Reading a nanobody interface on a Plebeiobacterium thioredoxin family protein

An asparagine at the end of a helix, ringed by nanobody side chains, marks this site on a thioredoxin family protein from Plebeiobacterium. All structures and binding effects here are computed predictions, not experimental measurements.

Target: MQTVTTHHEFEEKTNNNQGVIFYFSHDECSVCKVLLPKINEMVEEHFPYMQLCYCNIKLSPELAAQNRIFAVPSILVYFEEKPYFQFSRNLSISELKNAITRPYQMIFG

Starting nanobody: QVQLQESGGGLVQPGGSLRLSCAASGSISSFLSVGWYRQPPGKQREWVATIFRSGRTNYADSVKGRFAISRDNAKNTVYLQMNDLKPEDTAVYYCNAKHRKDESWGQGTQVTVSS

Predicted starting complex, target first:
């Protein structure tokens, strides 16, 4: 899982991958720490062509603000250089999986 | 454990053209994407262009309209046609291929644009 800190790194990920998941968190979020390994496992099993990236909002506050990330955990999903889905706070693994499944199949299937 | 080898670099005058090749040791149709990066003298490596498995292409703004990426699956080769070259295009050009979470990089080919 790759870390994204700068806007340039963020743009490179969206331009170089047809599917990217950005996970926004920080070190003091205990819910985020429990949730991240579950998200990673679900992505590895069901969406192997998606790139999962981590963004620490305390290290990259400008990047978080530019993407309207005001709480953690938050997820931002890009397909084909465009924001497709944003999910924050009450994250459900199955809701995330369901949201991604159809566009993933259309692009990679 | 796919190996990538770039070729086609050289010295060219401003306004000139070069075609870079990236030959793969295995089938390129199995990669999610193949792309070109460049590292100008004393600067960080920067993205140039990508061709996805679907055939969709994407370019950095600095090269749009001047560079074209393409591939030949039968020859397992990806090409970068570089037209209207400028001194700022001077760099070592690297080929990159992605398959799932794995990446492969070539060793690079030097392009120098100078009068």
């Amino acid at each position: 899982m790759q870390t994204v800190t700068t806007h340039h790194e963020f743009e490179e990920k969206t331009n170089n991958n047809q599917g990217v998941i950005f996970y926004f968190s920080h070190d003091e979020c205990s819910v985020c720490k429990v949730l991240l390994p579950k998200i990673n496992e679900m992505v590895e099993e069901h969406f192997p062509y998606m790139q999962l990236c981590y963004c620490n909002i305390k290290l990259s506050p400008e990047l978080a603000a530019q993407n309207r990330i005001f709480a953690v955990p938050s997820i931002l999903v890009y397909f084909e250089e465009k924001p497709y889905f944003q999910f924050s706070r009450n994250l459900s693994i199955s809701e995330l999986k369901n949201a991604i499944t159809r566009p993933y199949q259309m692009i990679f299937g | 454990q796919v190996q990538l080898q770039e070729s086609g670099g050289g010295l060219v005058q401003p306004g000139g053209s070069l075609r870079l090749s990236c030959a793969a040791s295995g089938s390129i149709s199995s990669f999610l994407s193949v792309g070109w990066y460049r590292q100008p003298p004393g600067k960080q490596r920067e993205w140039v262009a990508t061709i996805f498995r679907s055939g969709r292409t994407n370019y950095a703004d600095s090269v749009k309209g001047r560079f074209a990426i393409s591939r030949d699956n039968a020859k397992n080769t990806v090409y970068l046609q570089m037209n209207d070259l400028k001194p700022e295009d001077t760099a070592v050009y690297y080929c990159n291929a992605k398959h799932r979470k794995d990446e492969s990089w070539g060793q690079g080919t030097q392009v120098t644009v100078s009068s």

Numbering is sequential along each chain, not by an antibody scheme. That asparagine is the target's Asn16, which hydrogen-bonds to the binder's Tyr37, Trp47 and Thr50. Each round makes substitutions in the parent, the best binder so far, and is compared with it.

Problem: Is predicted binding lost with asparagine in place of Lys101?

Solution: Yes, it declines. In CDR3, Lys101 forms a salt bridge with the target's Glu44. Asparagine is shorter and neutral, so it cannot keep that charge pair, and the variant has no reliable pose.

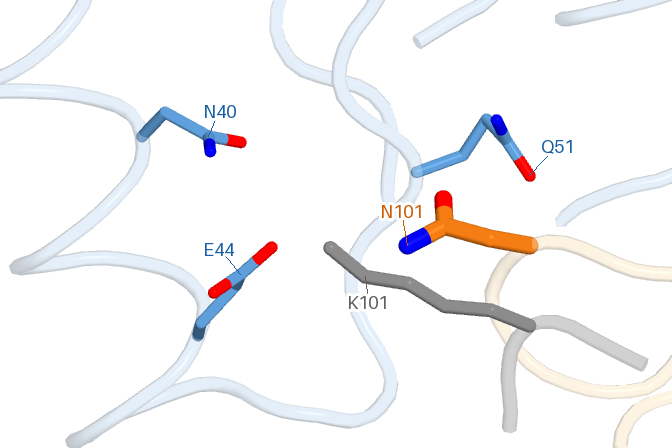
Asparagine in place of Lys101 near Asn40, Glu44 and Gln51, with the old side chain gray, the new one orange and target residues blue. Each close-up shows one of several predicted models, with close polar atoms joined by dashes; the text follows the consensus of the predictions, so the two can differ.

Problem: Suppose leucine were in place of Arg53 and phenylalanine in place of Arg56. Would the modelled binder be poorer?

Solution: Yes, much poorer, with an uncertain pose. In CDR2, Arg53 grazes the target's Tyr49 and Phe108, while Arg56 lies against its Glu80 and pairs with its Glu81. Hydrophobic groups probably suit that acidic patch badly, but neither substitution can be blamed separately.

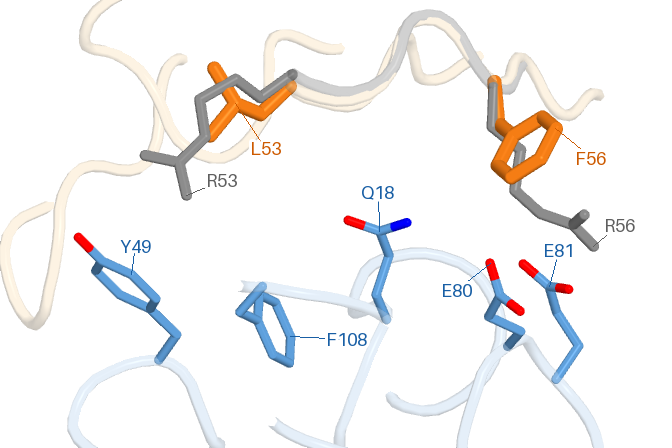
Leucine at 53 and phenylalanine at 56, laid onto the parent's pose, near target Tyr49, Glu80, Glu81 and Phe108.

Problem: How does lysine in place of Arg56 compare with the parent in predicted affinity?

Solution: It matches closely. The salt bridge moves from the target's Glu81 to its Glu80, suggesting that either positive side chain serves here. The parent stays.

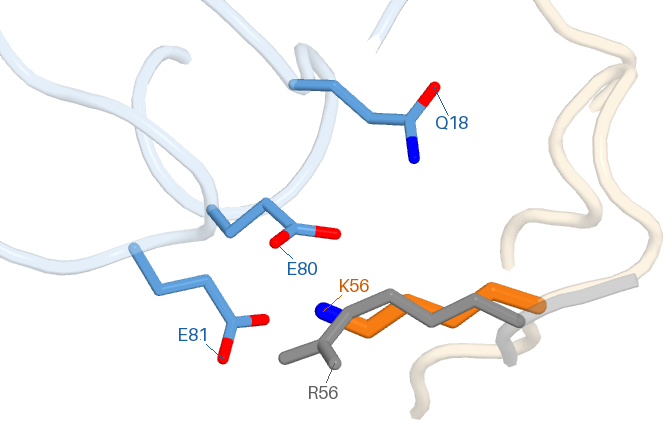
Lysine in place of Arg56 beside target Glu80 and Glu81.

Problem: Briefly, what does glutamine in place of Phe52 do to computed binding?

Solution: It impairs it, and the pose becomes doubtful. This CDR2 ring rests on the target's Asn16, Asn17 and Gln18. Polar as they are, their amides and backbone offer flat surfaces that a ring probably covers better than flexible glutamine does.

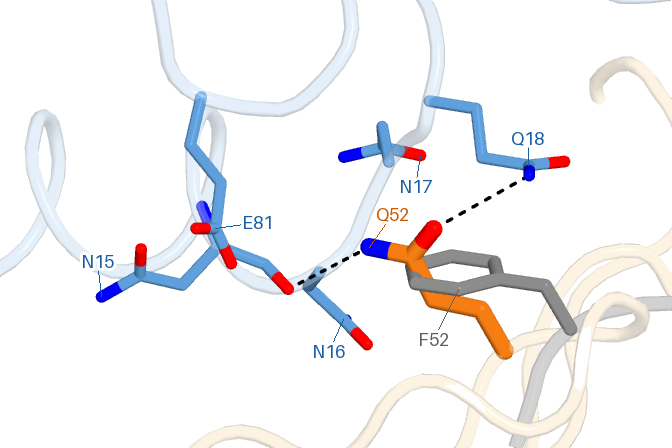
Glutamine in place of Phe52 near target Asn16, Asn17 and Gln18.

Problem: With threonine in place of Phe52 and tyrosine in place of Asn58, is predicted affinity likely to rise or fall?

Solution: It falls sharply, with no dependable pose. Besides the ring, the binder gives up CDR2's Asn58, which hydrogen-bonds to the target's Glu81 and Asn15 backbone. Bulky tyrosine may not fit there, though the two effects cannot be separated.

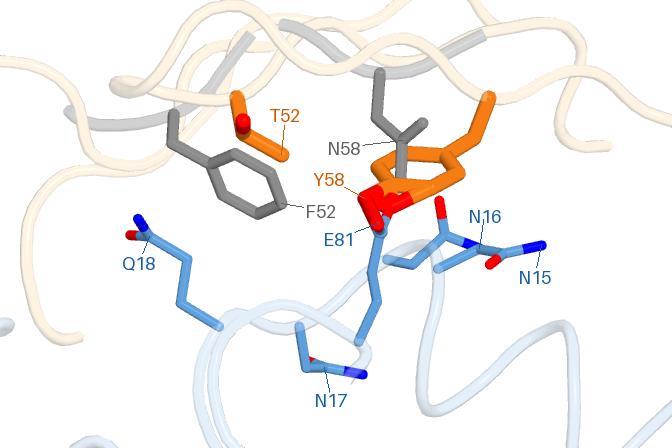
Threonine at 52 and tyrosine at 58 near target Asn15 to Gln18 and Glu81.

Problem: Is modelled binding lost with glycine in place of Arg100?

Solution: No, it is gained. In CDR3, Arg100 lies against the target's Tyr49 and bonds through its backbone to the target's Gln51. Glycine only brushes Tyr49, and the binder's Lys101 leaves target Glu44 for Pro48. These contacts do not explain the gain, though glycine may let the loop settle more easily. This variant becomes the parent.

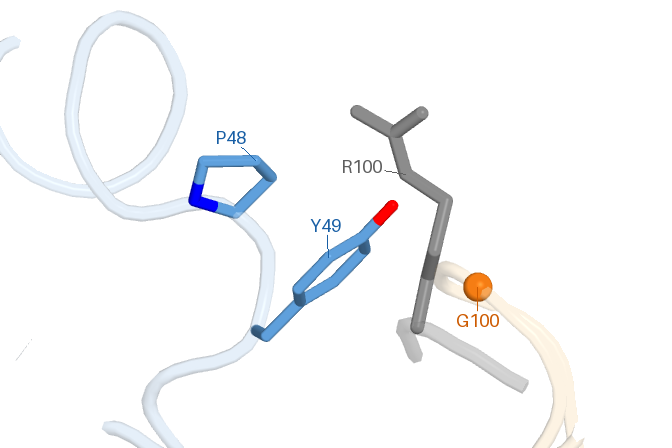
Glycine in place of Arg100 beside target Pro48 and Tyr49.

Problem: Suppose this parent had asparagine in place of Lys101. Would it be a poorer binder in the prediction?

Solution: Yes, a poorer one. Packing on the target's Pro48 gives way to a hydrogen bond with its Gln51, while the binder's Lys98 loses its bond to target Asn17. The new bond apparently does not repay the losses.

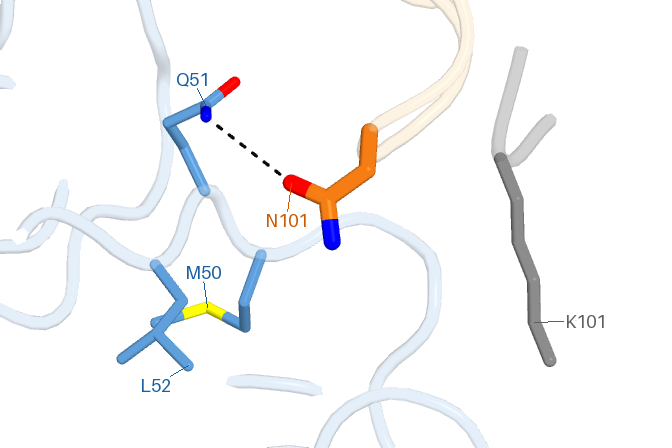
Asparagine in place of Lys101 near target Met50, Gln51 and Leu52, with the parent laid onto the new pose.

Problem: How does valine in place of Phe52 compare with the parent in expected affinity?

Solution: It falls far short and cannot be placed with confidence. Valine is hydrophobic but probably too small to span the target's Asn16 to Gln18, so greasiness alone seems insufficient.

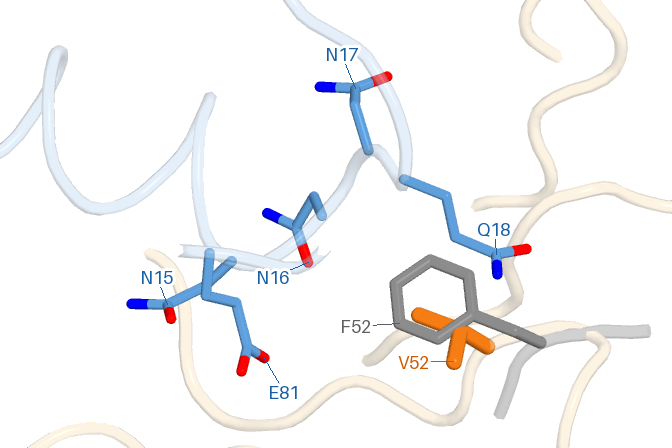
Valine in place of Phe52 near target Asn16, Asn17 and Gln18.

Problem: What is the predicted effect on binding of alanine in place of Leu32?

Solution: It impairs it severely, leaving the pose unresolved. In CDR1, Leu32 nestles against the target's Tyr49 and Phe108. Trimming it to a methyl group plausibly removes packing that this parent relies on.

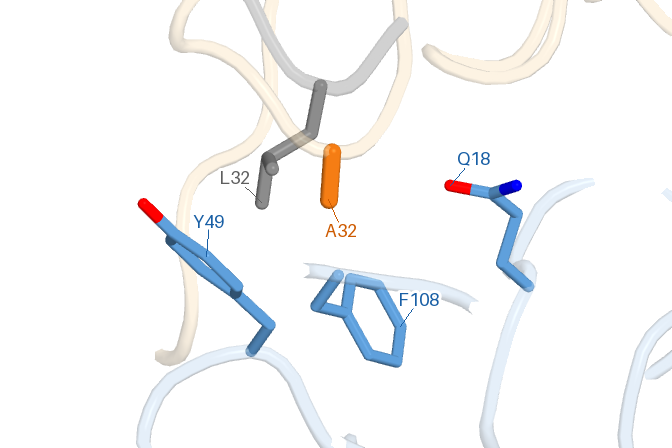
Alanine in place of Leu32 beside target Tyr49 and Phe108.

Problem: Assess whether tryptophan in place of Arg53 is likely to gain or lose modelled affinity.

Solution: It is likely to lose a great deal, and no convincing pose emerges. In this parent, Arg53 hydrogen-bonds to the backbone of the target's Phe108. A rigid, bulky indole presumably cannot reach in the same way.

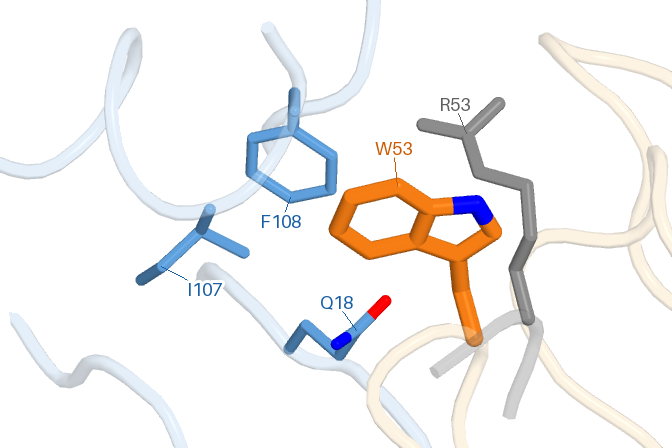
Tryptophan in place of Arg53 near target Gln18, Ile107 and Phe108.

Problem: Is computed binding lost with asparagine in place of both Ser54 and Lys101?

Solution: No, it is preserved. In CDR2, Ser54 skims the target's Gln18, and Asn54 skims its Glu80 too. Position 101 trades packing on target Pro48 for a faint touch on Met50. Since Asn101 alone hurts this parent, Asn54 seems to compensate, though such light contacts do not show how. The parent is kept.

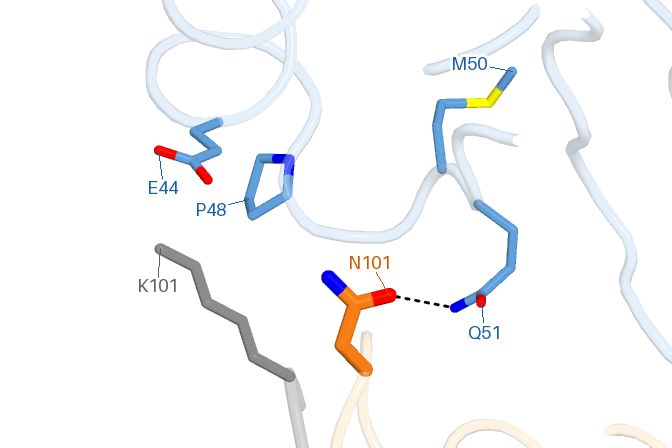
Asparagine in place of Lys101 near target Glu44, Pro48, Met50 and Gln51.

Problem: Suppose alanine were in place of Leu32 and asparagine in place of Ser54. Would the predicted binder be poorer?

Solution: No, a better one, and both substitutions carry forward. Ala32 keeps the target's Tyr49 but releases its Phe108, while Asn54 hydrogen-bonds to its Gln18. The binder's Arg53 now packs on Tyr49, its Lys98 replaces Thr50 as a partner of target Asn16, and its Lys101 leaves target Pro48. Lys98 also comes close to the target's like-charged Lys13. Because Ala32 alone fares so badly, Asn54 appears to rescue it, perhaps by anchoring a slightly shifted fit.

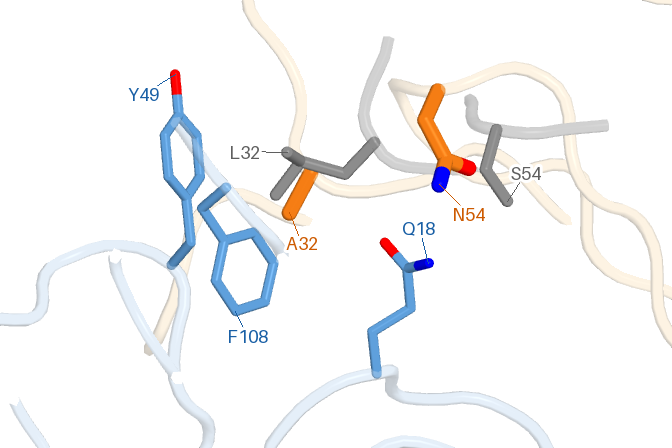
Alanine at 32 and asparagine at 54 near target Gln18, Tyr49 and Phe108.

Problem: How does serine in place of Phe52 compare with the new parent in computed affinity?

Solution: It falls well below, without a trustworthy pose. Tiny serine presumably leaves the target's Asn16 to Gln18 uncovered, in keeping with every other replacement of this ring.

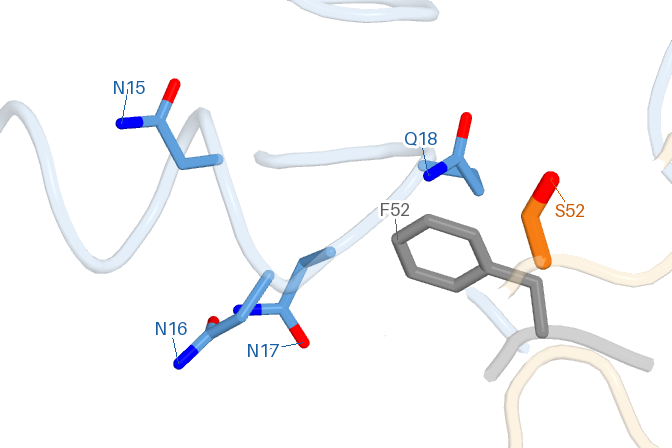
Serine in place of Phe52 near target Asn16, Asn17 and Gln18.

Problem: Briefly, how do threonine in place of Ser33 and leucine in place of Gly100 affect predicted binding?

Solution: They impair it. Position 33, in CDR1, just grazes the target's Asn16 either way. Gly100 now shares a backbone hydrogen bond with target Pro48, which leucine exchanges for packing on Pro48 and Tyr49. The binder's Lys98 and Glu103 lose bonds to target Asn16 and Gln2, respectively. CDR3 may be displaced, but neither substitution is tested alone.

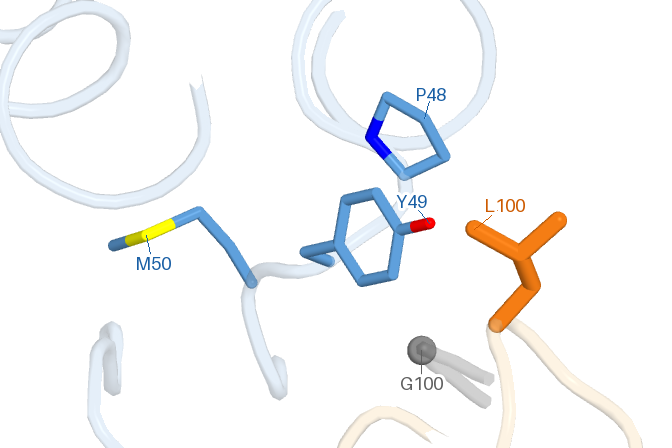
Leucine in place of Gly100 beside target Pro48, Tyr49 and Met50.

Problem: Is histidine in place of Gly100 likely to gain or lose affinity in the model?

Solution: Likely neither. Packing against the target's Pro48 replaces the backbone bond to it, apparently an even trade, so glycine is not the only fit. The parent retains Gly100.

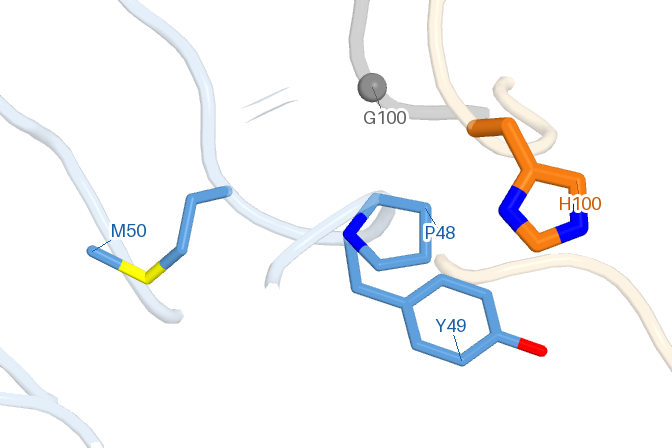
Histidine in place of Gly100 beside target Pro48, Tyr49 and Met50.

Problem: Is predicted binding lost when the current parent takes asparagine in place of Lys101?

Solution: No, it gains greatly, and the substitution is kept. Lys101, which here again pairs with the target's Glu44, gives way to an amide that packs on target Leu52 and hydrogen-bonds to its backbone. The binder's Gly100 backbone and Glu103 add bonds to target Gln51, and Glu103 forms a salt bridge with target Lys13. CDR3 seems to seat against this strand in a way the earlier parents do not support.

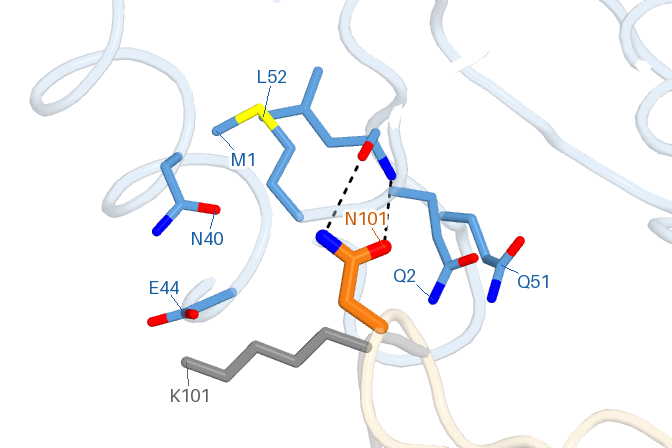
Asparagine in place of Lys101 near target Gln2, Glu44, Gln51 and Leu52.

This design, with Ala32, Asn54, Gly100 and Asn101, is the best overall. It has a confident modelled interface and is predicted to bind far better than the start.

Final nanobody: QVQLQESGGGLVQPGGSLRLSCAASGSISSFASVGWYRQPPGKQREWVATIFRNGRTNYADSVKGRFAISRDNAKNTVYLQMNDLKPEDTAVYYCNAKHGNDESWGQGTQVTVSS

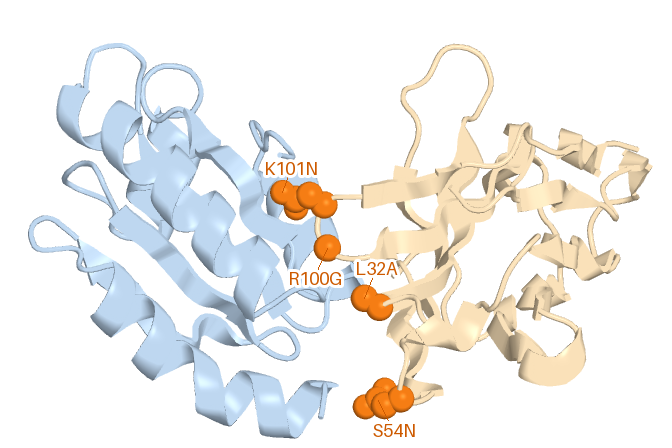
The final complex, with the target pale blue, the binder pale orange and side chains that differ from the start as orange spheres.

The predictions favor a binder with phenylalanine at 52 covering the target's Asn16 to Gln18, and arginine at 53 reaching the target's Tyr49 and Phe108 backbone. They favor an amide at 54 for target Gln18 and a positive charge at 56 for target Glu80 or Glu81. The binder's Asn58 holds target Asn15 and Glu81, while its framework Tyr37 and Trp47, never varied, meet target Asn16. In CDR3, glycine at 100 and asparagine at 101 engage the target's Pro48, Gln51 and Leu52, with the binder's Glu103 pairing with target Lys13.

The predictions disfavor small or flexible replacements at 52, tryptophan at 53, and hydrophobic residues at 53 and 56 together. Two choices depend on context: alanine at 32 is favored only alongside Asn54, and asparagine at 101 only once Ala32, Asn54 and Gly100 are all in place.